The target is a TetR family transcriptional regulator from Burkholderiales, possibly just one domain of it.

Target sequence: MSKSLDTAKRISLAFTKLKRDLGPQGKAPSISEVARLAGVSHTLIHTKYPEIAEQIRVARGRGAKQRLEKQRDDLKTTLDRSAELRNDLKEIKRINGRLASENARLTLLVKRLEKEVAVLEAGVRPLRPRTSQDGPGSNL

Starting design, an 81-residue minibinder: SEEADKIWFEKLEKLIKKLEKLEAKEPKSRKEAIKVLKEIIEVLKEIKKLISSKEFRNAIEANRIYAKLYFPKEYEKLKKA

Here is the predicted structure of the unmutated complex.
Amino acid sequence: MSKSLDTAKRISLAFTKLKRDLGPQGKAPSISEVARLAGVSHTLIHTKYPEIAEQIRVARGRGAKQRLEKQRDDLKTTLDRSAELRNDLKEIKRINGRLASENARLTLLVKRLEKEVAVLEAGVRPLRPRTSQDGPGSNL
Amino acid sequence: SEEADKIWFEKLEKLIKKLEKLEAKEPKSRKEAIKVLKEIIEVLKEIKKLISSKEFRNAIEANRIYAKLYFPKEYEKLKKA
């Protein structure tokens, strides 16, 4: 069916093709997958081509390690970003609470000043310079 | 966008500066004092409307830099944590 030189080439080409096809996901092919694509038995690769079998096994171990290391790095990045976002949200919520308190203060100040204007318009009492110390600029 | 959010903080800064100018006036008549107080009331109402708006609160949440400008005590606590 095939010469031994042609068979070794077929196995190596199958390995290279599968590495290329599976590489974006970081997976390396198994000996069984290479055998299937090359049209040979798993046993043939083990017994007659042990050097190629070892190359496949080493690549698979390196691929698994690389995928694990990438997954750990990705997780750490995600956790760091998540922690940063939580701190930002906590501070924004605190600032929003301060805005609500300032709104309440402004409401009371406006009501007080409206009463002073009404008193002045009616001519009941003289002007007093009280507004400059109660403005929002003094507390922001 | 960040530029659009900056417009809301710039509106607040302009209103505070206008308030400071009104507070610095020394009215010389009852009529002038009433006018200045009414202008101060209107600026305070505009500030209240601005800080209560959804758009301003969204700008605060999206842009921490402007929190430093307008709420420096809260920003300094964040830097120390």
């Amino acid at each position: 069916m095939s010469k031994s030189l042609d068979t070794a080439k077929r196995i190596s080409l199958a390995f290279t093709k599968l590495k290329r096809d599976l590489g974006p996901q970081g997976k390396a092919p198994s000996i069984s997958e290479v055998a299937r694509l090359a049209g040979v038995s798993h046993t043939l690769i083990h017994t007659k081509y042990p050097e190629i079998a070892e190359q496949i096994r080493v690549a698979r171990g390196r691929g698994a390690k690389q995928r694990l290391e990438k997954q750990r790095d990705d997780l750490k990045t995600t956790l760091d970003r998540s922690a940063e976002l939580r701190n930002d949200l906590k501070e924004i919520k605190r600032i929003n609470g301060r805005l609500a308190s300032e709104n309440a203060r402004l409401t009371l100040l406006v009501k007080r000043l409206e009463k002073e204007v009404a008193v002045l318009e009616a001519g009941v009492r003289p002007l007093r310079p009280r507004t400059s110390q109660d403005g929002p600029g003094s507390n922001l | 966008s960040e530029e659009a959010d900056k417009i809301w903080f710039e509106k607040l800064e302009k209103l505070i500066k206008k308030l400071e100018k009104l507070e610095a006036k020394e009215p010389k008549s009852r009529k002038e004092a009433i006018k200045v107080l009414k202008e101060i009331i209107e600026v305070l109402k505009e500030i209240k409307k601005l800080i209560s708006s959804k758009e301003f609160r969204n700008a605060i949440e999206a842009n921490r830099i402007y929190a430093k400008l307008y709420f420096p005590k809260e920003y300094e606590k964040l830097k120390k944590a």

The site is a helical stretch of the target, from Arg81 to Val124. All structures and binding outcomes here are computed, not measured. Each trial changes one binder residue in the parent sequence, the best design so far, which initially has no reliable pose on the target.

## Trial 1: position 78

Does p.Leu78Ile cost any predicted binding?

Result: No, modelled binding holds. The isoleucine, in the binder's second helix, finds no lasting target contact. The parent sequence stays.

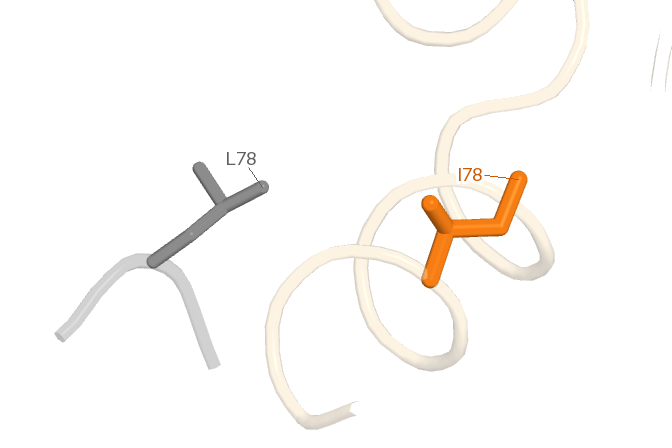
p.Leu78Ile, with the old binder overlaid on the new pose: old side chain gray, new orange, and target residues blue, though none is close enough here. The close-ups each come from a single predicted structure, whose polar contacts are dashed; only those that persist from model to model count as bonds in the text.

## Trial 2: position 45

Is the p.Lys45Glu variant predicted to bind more strongly?

Result: No, it is a weaker binder in the model, and is dropped. Neither version docks reliably, so repulsion from the target's nearby Glu114 is only a possible cause.

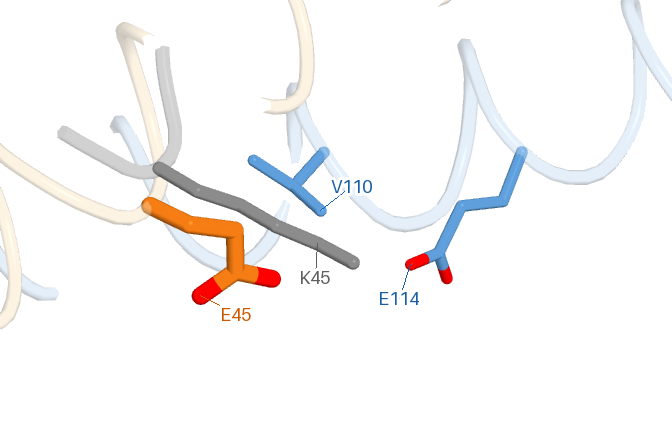
p.Lys45Glu with target Val110 and Glu114.

## Trial 3: position 52

Does p.Ser52Asn affect computed binding?

Result: It doesn't appear to. One small polar residue replaces another and the pose remains uncertain. Serine stays.

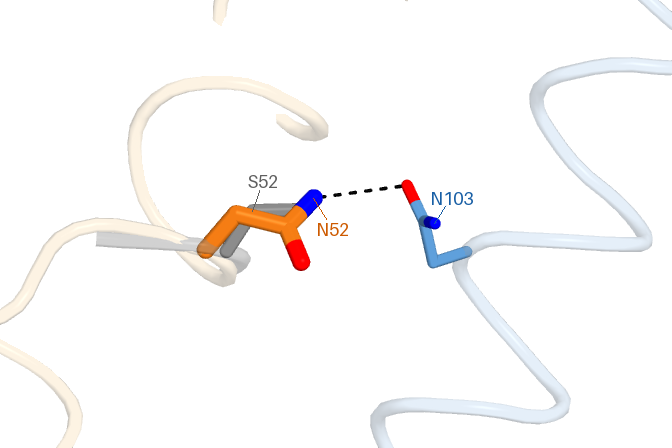
p.Ser52Asn with target Asn103.

## Trial 4: position 38

If we make p.Lys38Pro, do we lose predicted affinity?

Result: Yes, predicted affinity falls, so lysine stays. There is no dependable pose to consult, but proline lacks a backbone NH and may disrupt the second helix.

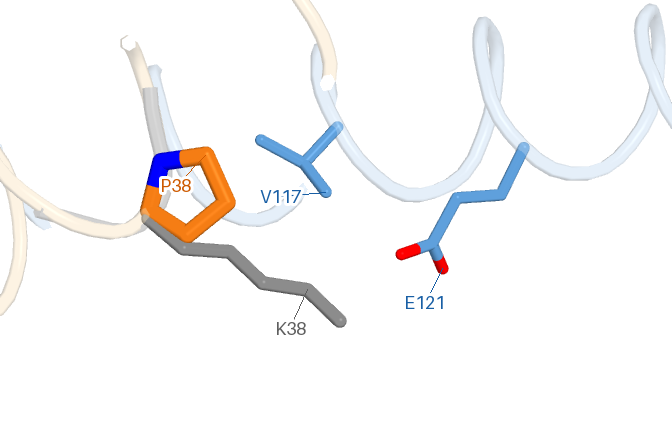
p.Lys38Pro with target Val117 and Glu121.

## Trial 5: position 74

How does p.Glu74Asn rate in the model: helpful, harmful or neutral?

Result: It helps predicted binding and joins the parent sequence. The design now adopts a defined pose, yet Asn74 has no persistent target contact, so the contacts leave the gain unexplained.

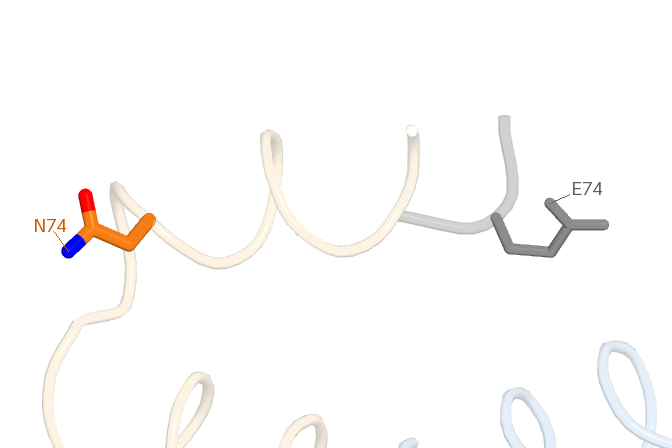
p.Glu74Asn, old binder overlaid on the new pose, with no target residue in range.

## Trial 6: position 34

Does p.Ile34Leu cost any predicted binding?

Result: Yes, the model loses binding. Ile34 rests against the target's Leu120 and Glu121, whereas the leucine variant no longer docks reliably. The side chains are the same size, so their branching probably matters. Isoleucine stays.

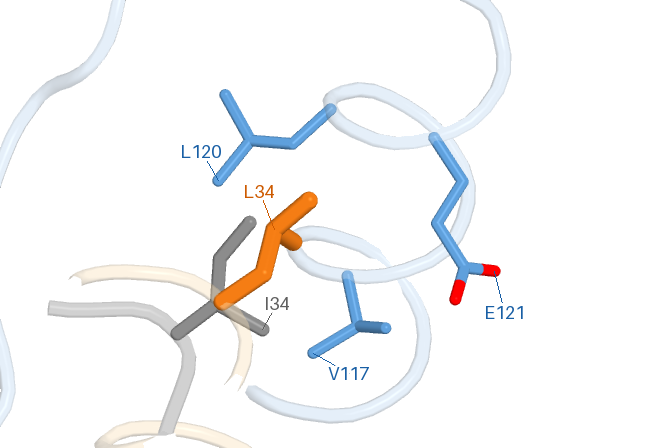
p.Ile34Leu with target Val117, Leu120 and Glu121.

## Trial 7: position 48

Is the p.Lys48Ile variant predicted to bind more strongly?

Result: Yes, stronger in the model, and it becomes the parent sequence. Lysine lies against the target's Asn103 and Leu106. Isoleucine keeps only Leu106, while the binder's Ile60 gains contact with target Leu99. Removing a charge beside a hydrophobic leucine may explain the benefit.

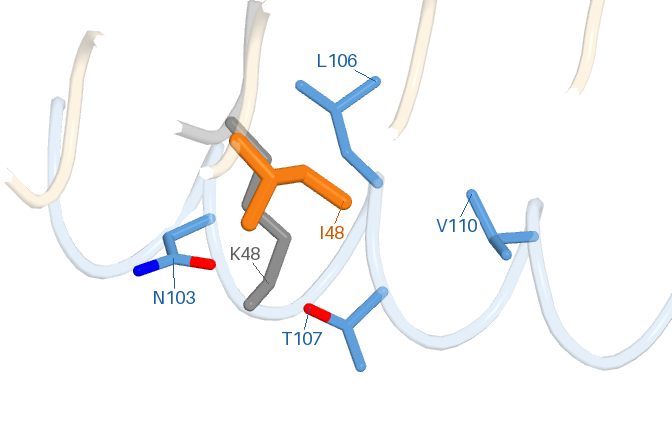
p.Lys48Ile with target Asn103, Leu106, Thr107 and Val110.

## Trial 8: position 55

Does p.Glu55Met affect computed binding?

Result: It seems to: predicted binding improves greatly, and the change is carried forward. Glutamate has no lasting target contact. Methionine nestles against the target's Asn96, Leu99 and Ala100, with a backbone hydrogen bond to Asn96. An uncharged side chain plausibly suits this largely nonpolar patch.

The pose also shifts. The binder's Ile48 gains a backbone hydrogen bond to target Asn103, its Lys54 takes over from Ile60 against target Leu99, and its Asn58 meets target Ile92.

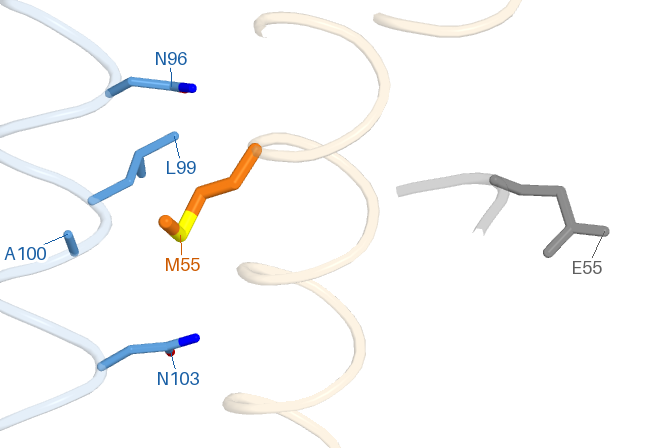
p.Glu55Met, old binder overlaid on the new pose, with target Asn96, Leu99, Ala100 and Asn103.

## Trial 9: position 48

If we make p.Ile48Gln, do we lose predicted affinity?

Result: No, modelled affinity is kept. Glutamine still touches the target's Leu106, also lies against Asn103, and hydrogen-bonds to that residue's backbone and to Thr107. A neutral polar residue evidently fits too, but without a gain, Ile48 stays.

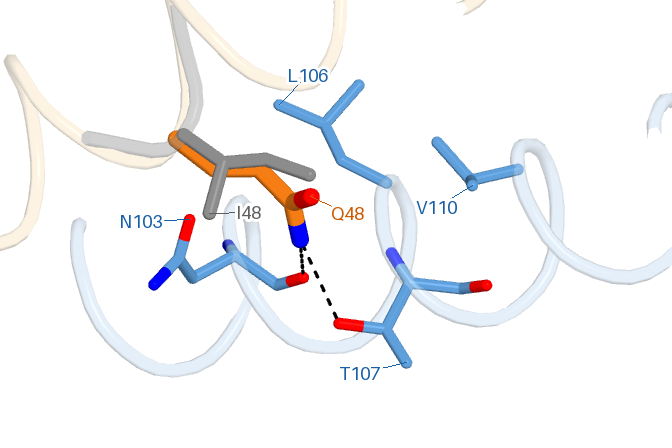
p.Ile48Gln with target Asn103, Leu106, Thr107 and Val110.

## Trial 10: position 48

How does p.Ile48Tyr rate in the model: helpful, harmful or neutral?

Result: Neutral for predicted binding. Tyrosine keeps the backbone hydrogen bond to target Asn103 and leans on both Asn103 and Leu106, which the binder's Ile47 now reaches too. The position seems tolerant of shape among uncharged residues. The parent sequence stands.

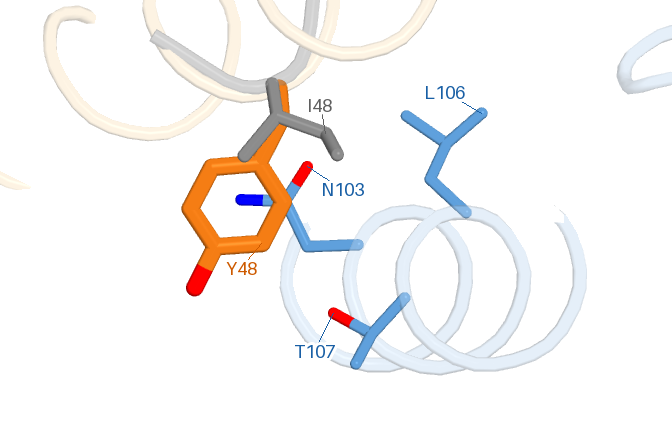
p.Ile48Tyr, old binder overlaid on the new pose, with target Asn103, Leu106 and Thr107.

## Trial 11: position 37

Does p.Leu37Ala cost any predicted binding?

Result: No, computed binding holds. Leucine presses on the target's Val117, which alanine only grazes, so this contact appears dispensable. With nothing gained, Leu37 stays.

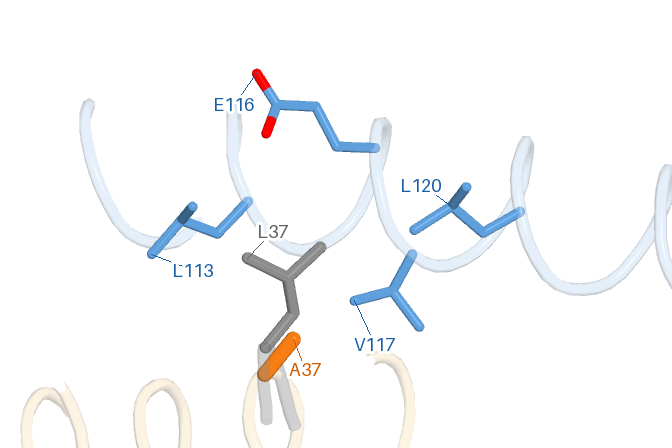
p.Leu37Ala with target Leu113, Glu116, Val117 and Leu120.

## Trial 12: position 62

Is the p.Ala62Gly variant predicted to bind more strongly?

Result: No, it binds about as well in the model. Both residues merely brush the target's Leu89 and Ile92, so the methyl group probably contributes little. Alanine stays.

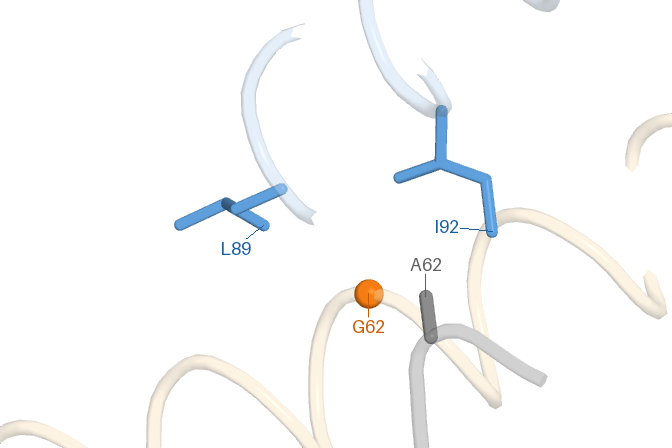
p.Ala62Gly with target Leu89 and Ile92.

## Trial 13: position 55

Does p.Met55Tyr affect computed binding?

Result: It doesn't appear to. Tyrosine keeps the backbone hydrogen bond to target Asn96 and the packing against Asn96 and Leu99, but loses Ala100. Elsewhere, the binder's Leu19 meets target Pro136 and its Arg30 hydrogen-bonds to the backbone of target Leu120. Either large, uncharged side chain seems to serve, and Met55 stays.

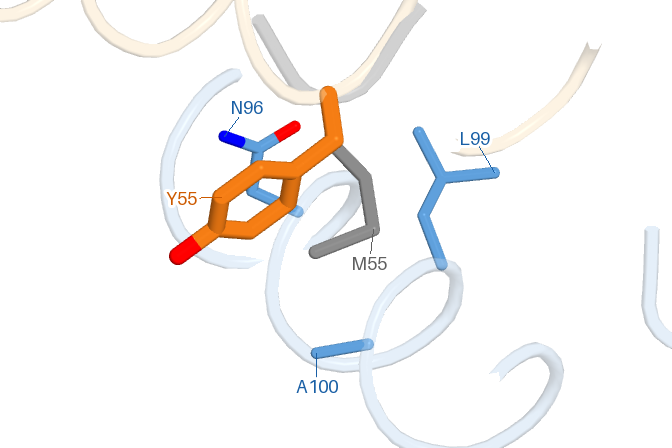
p.Met55Tyr, old binder overlaid on the new pose, with target Asn96, Leu99 and Ala100.

## Trial 14: position 24

If we make p.Ala24Glu, do we lose predicted affinity?

Result: No, the model keeps its affinity. Neither residue at this first-helix position stays in touch with the target. The bond from binder Arg30 to the backbone of target Leu120 appears again, without evident benefit. Alanine stays.

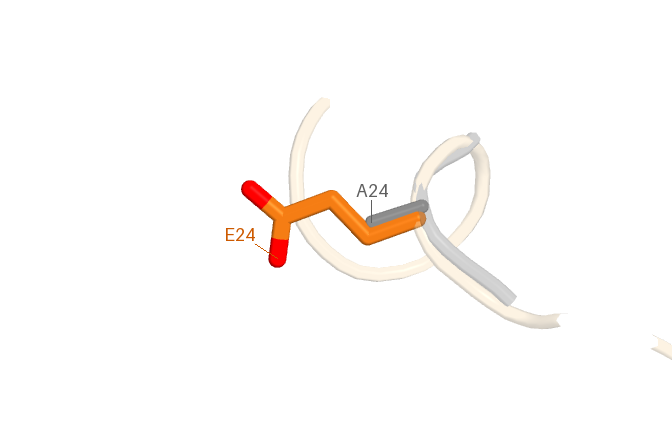
p.Ala24Glu, old binder overlaid on the new pose, with no target residue in range.

## Trial 15: position 65

How does p.Ile65Tyr rate in the model: helpful, harmful or neutral?

Result: Neutral for predicted binding. Isoleucine covers the target's Leu85, Asp88 and Leu89. Tyrosine trades Leu85 for Ile92, plausibly an even hydrophobic exchange, and the binder's Leu19 and Arg30 contacts from trial 13 return. Ile65 stays.

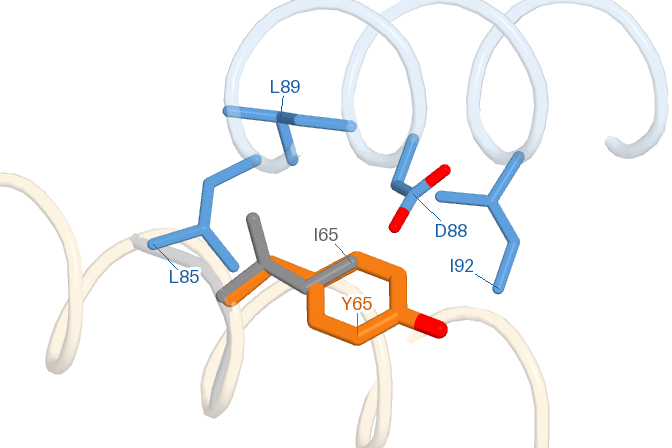
p.Ile65Tyr, old binder overlaid on the new pose, with target Leu85, Asp88, Leu89 and Ile92.

## Trial 16: position 68

Does p.Lys68Glu cost any predicted binding?

Result: No, modelled binding holds. Lysine sits near the like charge of target Arg81, whereas glutamate forms a salt bridge with it, and both touch target Leu85. The better pairing brings no gain, perhaps because water screens charges at this end of the site. Lys68 stays.

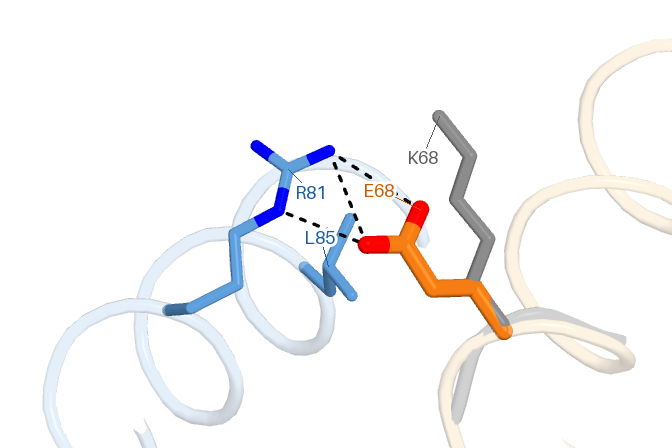
p.Lys68Glu with target Arg81 and Leu85.

## The overall best design

The best design comes from trial 8 and carries p.Lys48Ile, p.Glu55Met and p.Glu74Asn. It is predicted to bind far better than the start, with a confidently modelled interface.

Final sequence: SEEADKIWFEKLEKLIKKLEKLEAKEPKSRKEAIKVLKEIIEVLKEIIKLISSKMFRNAIEANRIYAKLYFPKNYEKLKKA

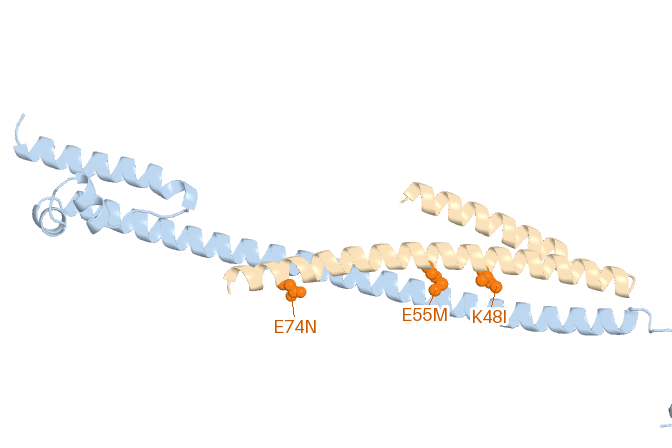
The final complex, target pale blue and binder pale orange, with side chains that differ from the start as orange spheres.

## What this target wants

The predictions favor a long binder helix laid along the target's hydrophobic stripe. At its center, they favor methionine or tyrosine at binder position 55, against target Asn96 and Leu99, and an uncharged residue at 48, against target Leu106. Isoleucine at 34 appears to suit target Leu120 and Glu121, and Asn74 is favored for reasons the contacts do not reveal.

The binder's Ile41, Leu44, Ile51, Ile65 and Leu69 extend the nonpolar face. Its Ser52 and Asn58 hydrogen-bond to target Asn103 and Asn96, while its Lys38 and Lys45 form salt bridges with target Glu121 and Glu114. Binder positions 24, 37, 62, 65 and 68 tolerate the substitutions tried.

The predictions argue against glutamate at 55, lysine at 48 and leucine at 34. They also disfavor proline at 38 and glutamate at 45, although both are judged before the design has a reliable pose.